The binder covered a patch of a Paenibacillus DUF2642 domain-containing protein where a helix lay beside several strands and their adjoining loops. This surface mixed nonpolar methionine, leucine and valine side chains with acidic aspartates and exposed backbone.

Target sequence: MYYEAGRPTMPMSSATAVPPGKYMYTPELPHLMQALRPTYWVVTEPVFMDHLLMHVDQKIRLETAAGPLAGTLAGVAVDHVQIDVNGVPHHVRLSQIVYFTKA

Starting binder, a 117-residue nanobody: DVQLVESGGGVVQPGGSLRLSCVASGYTSSISLMGWYRQAPGKEREKVAHITRRGNIAYADSAKGRFTISRDESKNTVYLQMNSLRPEDTAAYYCRAHTNLSPGSYWGQGTLVTVSS

Structure prediction before any mutation:
């Protein structure tokens, strides 16, 4: 037997002897584990992102792996930024930025 | 999506105070930056102040010492306390939010502040 409850709102497909208390397993646990399993992980740099965010709408210079870019910082997402260079949006991956300065 | 609603605007005498509020709704957990902008008639919109999710704050020079931005995370609300108001502060004030899901941003519809004797 495990937790008796959940009758009308929690369809159960099995009944087994289980440890005492609200058993960790429910019929929904396999679905929850699948929902929590990410497709991939990304390393975030929250302090660096915060420093970039301080310069939204300002001209900055990014030193990227492909060379320097100077333009207006339009926004910062978790994995990339948009910098507008002469009115043309450039989307630069955070992982490809070595450093930035004020322009 | 994020929606922003400003309130607290009105007519005030020079030297007076107002507190603007901006309530965020929708996917608010993605918000990384919120701020206040203003636009006086015939002028370009300009930043007034902003606050990041981590609590870093910046002010425009025109706002330093007179305006204070603050946040109540439990209410998804950002405030702009405006003190020592002057006629040149007369403008429509807009709330703006950036999210970490894209480089774009969201705007409120604005609240009017008029400073006149």
């Amino acid at each position: 037997m495990y937790y008796e409850a959940g009758r009308p709102t929690m369809p159960m497909s099995s009944a087994t002897a289980v440890p005492p208390g609200k058993y960790m397993y429910t019929p929904e646990l396999p679905h929850l584990m699948q929902a929590l399993r990410p497709t991939y992980w990304v390393v975030t740099e929250p302090v660096f992102m915060d420093h970039l965010l301080m310069h939204v709408d300002q001209k900055i210079r990014l030193e990227t792996a492909a060379g320097p870019l100077a333009g207006t910082l339009a926004g910062v997402a978790v994995d990339h930024v948009q910098i507008d260079v002469n009115g043309v949006p450039h989307h630069v991956r955070l992982s490809q930025i070595v450093y930035f300065t004020k322009a | 999506d994020v929606q922003l609603v400003e309130s607290g605007g009105g007519v005030v005498q020079p030297g007076g105070s107002l507190r603007l509020s901006c309530v965020a709704s929708g996917y608010t957990s993605s918000i990384s930056l919120m701020g206040w902008y203003r636009q006086a008639p015939g002028k370009e919109r300009e930043k007034v102040a902003h606050i990041t999710r981590r609590g870093n704050i910046a002010y425009a020079d025109s706002a330093k010492g007179r305006f204070t931005i603050s946040r109540d995370e439990s209410k998804n609300t950002v405030y702009l306390q405006m003190n020592s108001l002057r006629p040149e502060d007369t403008a429509a004030y807009y709330c703006r939010a950036h999210t970490n899901l894209s480089p774009g941003s969201y705007w409120g519809q604005g609240t009017l502040v008029t400073v006149s004797s």

All structures and binding outcomes were computed, reflecting the predicted quality of the interface with no experiment behind them. Numbering ran sequentially along each chain rather than by an antibody scheme.

In the starting model, binder Leu33 in CDR1 rested against target Leu53 and Val56, while CDR2 covered target Pro46, Asp50 and Met54. Framework Tyr37 hydrogen-bonded to target Asp57, and framework Lys47 to the backbone of target Val56. CDR3 reached from target Asp57 across the strands to Val78.

In round 1, the p.His98Pro substitution in CDR3 sharply reduced predicted affinity. The histidine had only grazed target Val56, Ala74 and Gly75, yet the proline variant could not be placed reliably on the target. Proline restricts the backbone and lacks an amide hydrogen, so it may have distorted the loop. The starting sequence remained the working design.

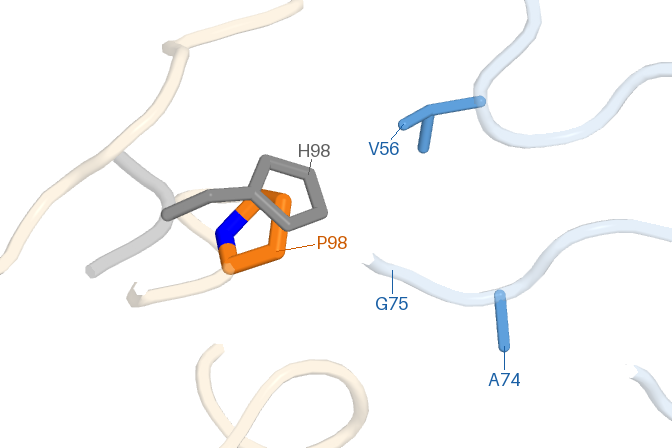
The p.His98Pro site with target Val56, Ala74 and Gly75, showing the old side chain in gray, the new one in orange and target residues in blue. Throughout, dashed lines are the polar contacts of just the one model drawn; the description keeps to bonds found in a majority of the models.

Round 2 examined p.Asn56Ser in CDR2 with p.Asn100Tyr in CDR3, and predicted binding was enhanced. Serine kept the asparagine's hydrogen bond to target Asp50 and its contact with Met54. Tyrosine kept the backbone-to-backbone hydrogen bond with target Val78 and also reached Met49, while binder Ser32 gained contact with target Leu53. An aromatic ring against methionine was a plausible source of the gain, though neither mutation was tested alone. Both entered the working design.

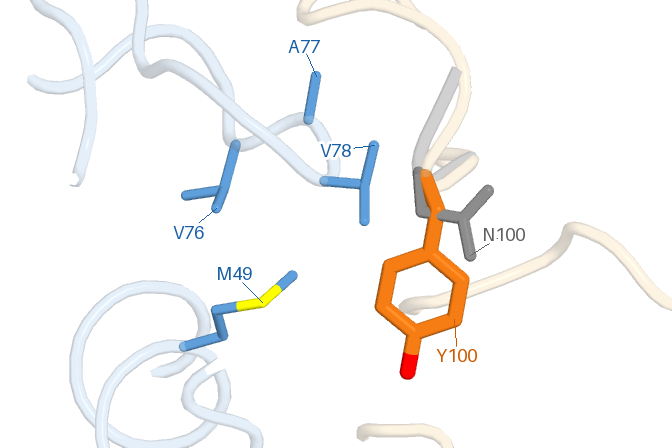
The p.Asn100Tyr site with target Met49, Val76, Ala77 and Val78.

With p.Tyr27Leu in round 3, the working design was roughly matched as a predicted binder. Neither side chain at this CDR1 position held a lasting contact with the target, which probably explained the indifference. Tyrosine was retained.

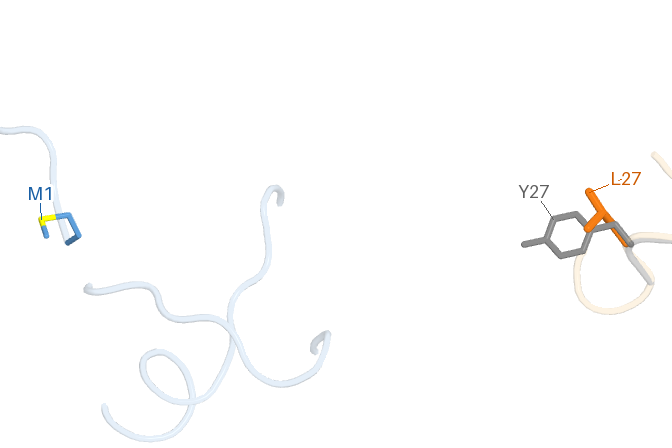
The p.Tyr27Leu site with target Met1.

Introduced into CDR1 in round 4, p.Tyr27Pro and p.Ser32Gly severely compromised predicted affinity and were discarded. Binder Ser32 had touched target Leu53, whereas Tyr27 had no regular partner. The variant had no dependable binding geometry. A rigid proline and a flexible glycine could each have changed the shape of the loop, and their effects could not be separated.

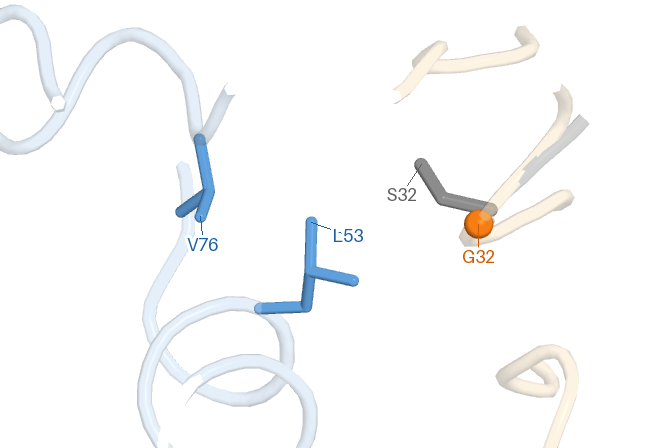
The p.Ser32Gly site with target Leu53 and Val76.

In round 5, the p.Tyr100Trp substitution reduced predicted affinity. Tryptophan preserved the backbone hydrogen bond to target Val78 but leaned against that valine instead of Met49, and binder Ser32 lost target Leu53. The larger ring system apparently fitted less well beside the helix, so aromatic character alone seemed insufficient. Tyr100 stayed.

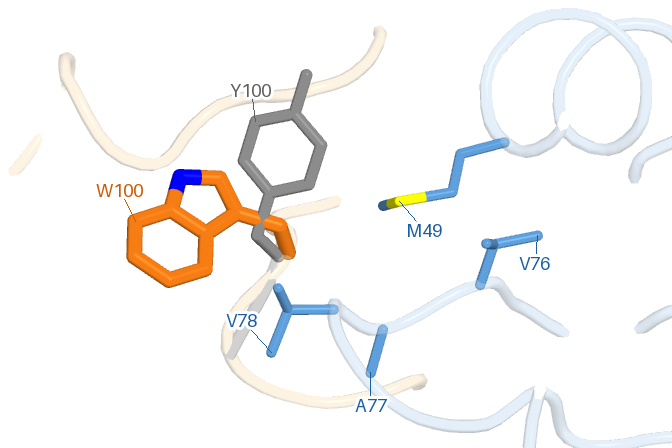
The p.Tyr100Trp site with target Met49, Val76, Ala77 and Val78.

Round 6 tested p.Leu33Phe with p.Ser56Lys, and modelled binding was greatly diminished. Binder Leu33 had met target Leu53 and Val56, and binder Ser56 had engaged Asp50 and Met54. No trustworthy complex emerged for the variant. Although lysine could in principle pair with an aspartate, both replacements were bulkier and may have crowded the helix. Neither was kept.

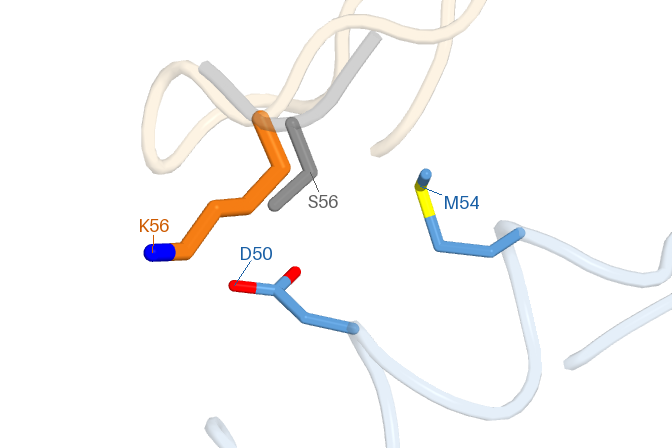
The p.Ser56Lys site with target Asp50 and Met54.

Set against p.Tyr27Trp, p.Leu33Asp and p.Tyr100Phe in round 7, the working design remained the better predicted binder. The variant's placement was too uncertain to read contacts from. Aspartate put a charge where leucine had faced nonpolar target Leu53 and Val56, a likely penalty. However, phenylalanine also removed the hydroxyl from the ring beside target Met49, and tryptophan added bulk at a position without a stable contact, so the cause stayed unresolved.

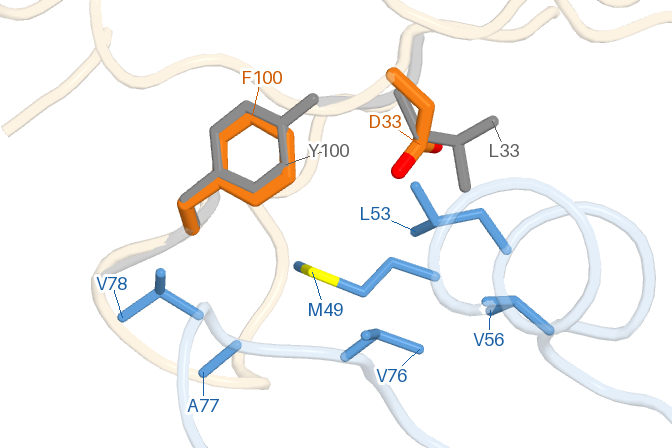
The p.Tyr100Phe and p.Leu33Asp sites with target Met49, Leu53, Val56 and Val78.

Introduced into CDR2 in round 8, p.His50Ile left predicted affinity about the same. Isoleucine lay against target Met54 just as histidine had, suggesting that this contact did not require a polar ring. The working design kept His50.

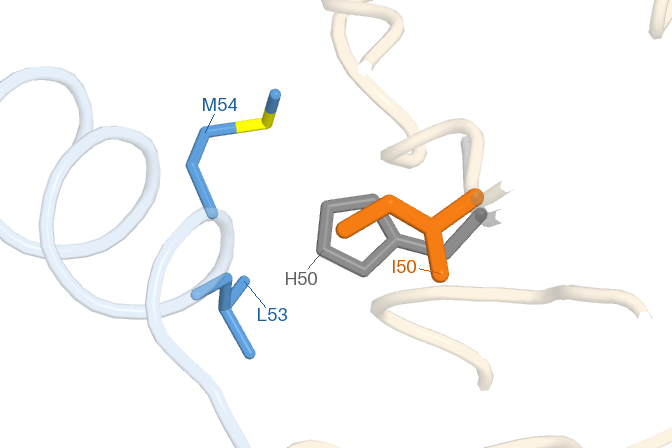
The p.His50Ile site with target Leu53 and Met54.

In round 9, the p.Leu33Val and p.Arg54Asn substitutions greatly reduced predicted affinity and were dropped. Leucine had reached target Leu53 and Val56, and the CDR2 arginine had lain along target Asp50. Both replacements were shorter and might have fallen short of these partners, but the variant gave no convincing arrangement in which to check this.

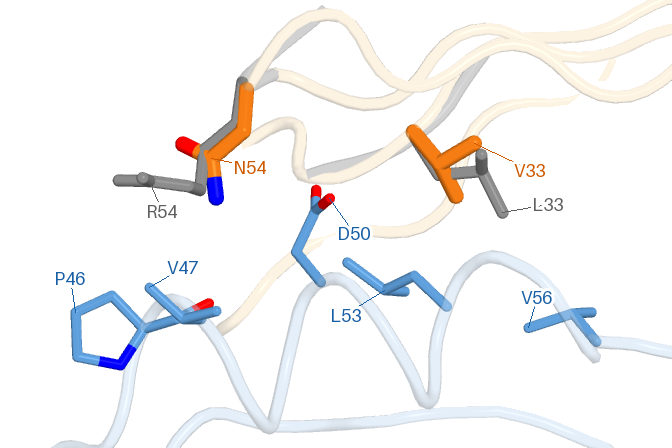
The p.Arg54Asn and p.Leu33Val sites, overlaid on the earlier design's pose, with target Pro46, Val47, Asp50, Leu53 and Val56.

Round 10 examined p.Arg96Tyr at the base of CDR3, and predicted binding fell steeply. Arginine had formed a salt bridge with target Asp57, which a neutral tyrosine could not reproduce, and the variant found no well-defined position on the target. As the only mutation in the round, it pointed to that charge pair as an anchor. Arg96 was retained.

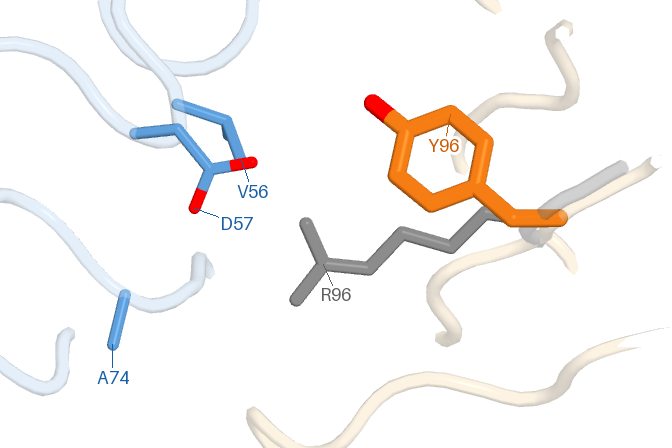
The p.Arg96Tyr site with target Val56, Asp57 and Ala74.

With p.Arg54Leu and p.Pro103Thr in round 11, the working design was outperformed as a predicted binder. Leucine maintained contact with target Asp50 and added Val47. In CDR3, threonine kept the proline's contacts with target Gly75, His80 and Gln82, added Val81, and hydrogen-bonded to Gln82. A compact side chain able to both pack and hydrogen-bond seemed well suited to these partly polar strands, although either mutation could have driven the gain. Both were carried forward.

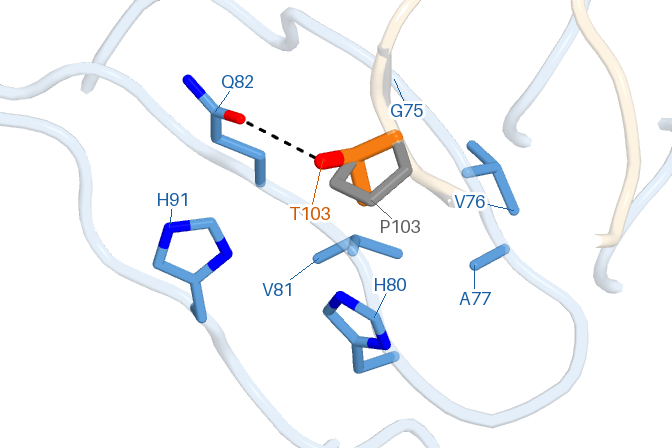
The p.Pro103Thr site with target Gly75, His80, Val81 and Gln82.

Introduced together in round 12, p.Leu54Ala, p.His98Glu and p.Tyr100Arg badly compromised computed affinity. Alanine lost target Val47, and arginine lost target Met49 while keeping the backbone bond to Val78. Glutamate gained a hydrogen bond to the backbone of target Val76. Binder His50 and Arg96 also bonded to target backbone, at Leu53 and Ala74 respectively. These additions did not rescue the variant, perhaps because nonpolar contacts were lost and new charges sat against a greasy surface. The mutations were discarded.

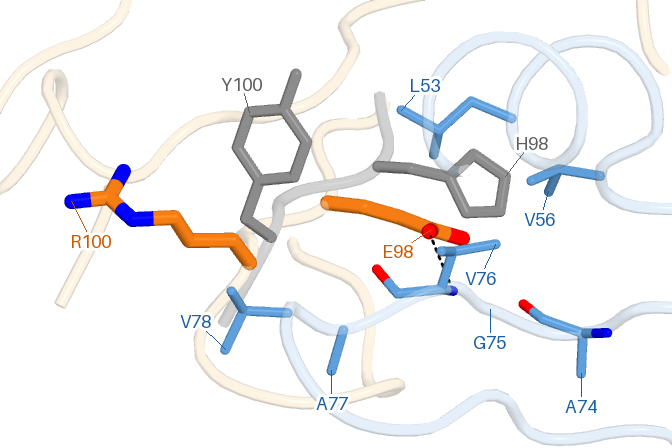
The p.Tyr100Arg and p.His98Glu sites with target Val56, Gly75, Val76 and Val78.

In round 13, the p.Ser32Ile, p.Arg53Ser and p.Tyr100Arg substitutions reduced predicted affinity. Isoleucine still met target Leu53, while serine gave up the CDR2 arginine's faint contact with target Asp50. Binder Arg100 again held the Val78 backbone without reaching Met49. Elsewhere, binder Thr52 gained target Leu53 and Thr103 gained target Val76, but Leu33 lost target Val56. The missing Met49 contact recurred as a possible cause, and the working design was unchanged.

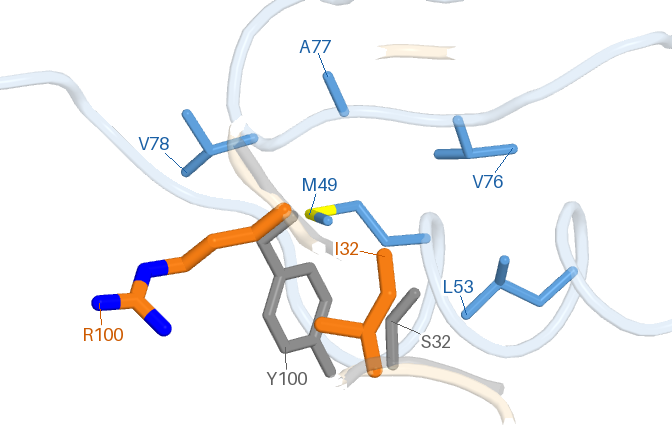
The p.Tyr100Arg and p.Ser32Ile sites with target Met49, Leu53 and Val78.

Round 14 examined p.His98Phe, and predicted binding was enhanced. Where histidine had only brushed the surface, phenylalanine settled against target Val56 and Gly75. Glycine's lack of a side chain probably left room for a flat, nonpolar ring beside the valine. That reading also fitted the poor showing of the proline and glutamate variants, neither of which offered such a ring. Phe98 joined the working design.

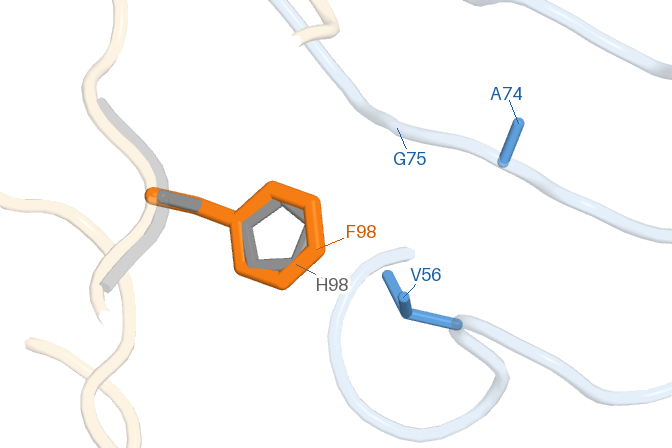
The p.His98Phe site with target Val56, Ala74 and Gly75.

Set against p.Ser102Phe and p.Thr103Tyr in round 15, the working design remained by far the better predicted binder. In CDR3, Ser102 had skimmed target Val76 and Ala77, and Thr103 had sat closely against the strands, bonded to Gln82. The variant could not be docked with any certainty. Two large rings may have been more than this space could hold.

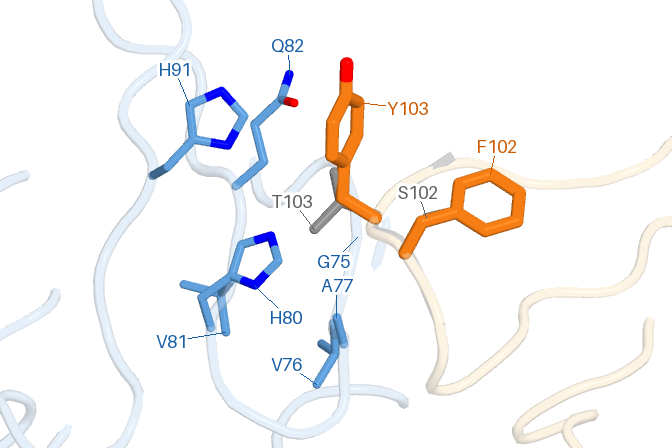
The p.Thr103Tyr and p.Ser102Phe sites with target Gly75, Val76, Ala77, His80 and Gln82.

Introduced into CDR2 in round 16, p.His50Ile, p.Leu54Arg and p.Ala58Val improved predicted affinity. Isoleucine preserved the contact with target Met54, and valine pressed against that methionine where alanine had scarcely reached it. The restored arginine kept target Asp50 but gave up Val47. Binder Tyr37 added packing against target Asp57, while Leu33 lost target Val56 and Thr52 lost target Met54. Since p.His50Ile alone had been neutral in an earlier background, fuller nonpolar cover of Met54 with Val58 was an attractive but unisolated explanation. All three mutations were kept.

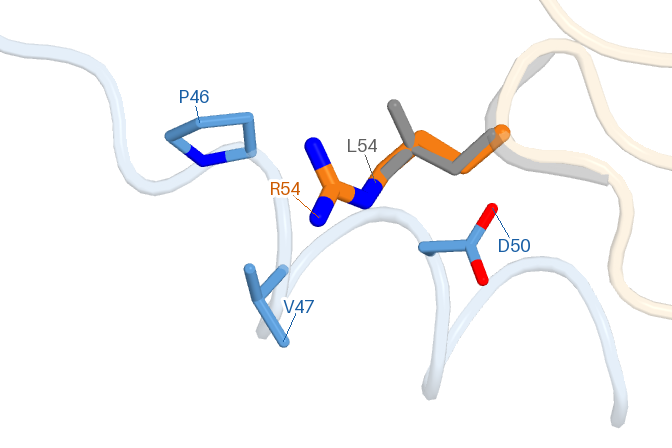
The p.Leu54Arg site with target Pro46, Val47 and Asp50.

The round 16 design was the best overall, with a confidently modelled interface and far better predicted binding than the start. It carried p.His50Ile, p.Asn56Ser, p.Ala58Val, p.His98Phe, p.Asn100Tyr and p.Pro103Thr, with position 54 back at its original arginine.

Final sequence: DVQLVESGGGVVQPGGSLRLSCVASGYTSSISLMGWYRQAPGKEREKVAIITRRGSIVYADSAKGRFTISRDESKNTVYLQMNSLRPEDTAAYYCRAFTYLSTGSYWGQGTLVTVSS

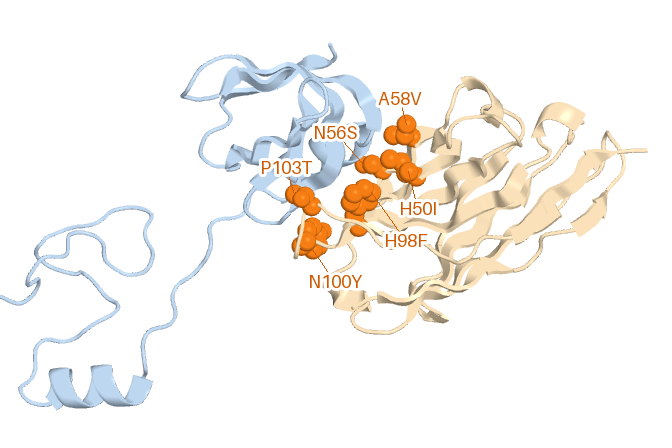
The whole final complex, with the target in pale blue, the binder in pale orange and side chains that differ from the start as orange spheres.

Taken together, the predictions favored a binder that held the target's aspartates with polar groups and covered its nonpolar patches closely. Target Asp57 called for the charge of binder Arg96, supported by Tyr37, while target Asp50 took hydrogen bonds from the small Thr52 and Ser56. Aliphatic Ile50 and Val58 suited target Met54, and Leu33 suited target Leu53. In CDR3, the favored residues were a nonpolar ring at 98 against target Val56 and Gly75, tyrosine at 100 spanning Met49 and the Val78 backbone, and a compact threonine at 103 bonded to Gln82. Binder position 54 accommodated arginine or leucine, and position 27 tyrosine or leucine.

The predictions most clearly disfavored proline at binder position 98, tyrosine in place of Arg96 and tryptophan at 100. On the weaker evidence of combined mutations, they also argued against replacing Leu33, putting proline or glycine into CDR1, adding charge at 98 or 100, and adding bulk at 56, 102 or 103.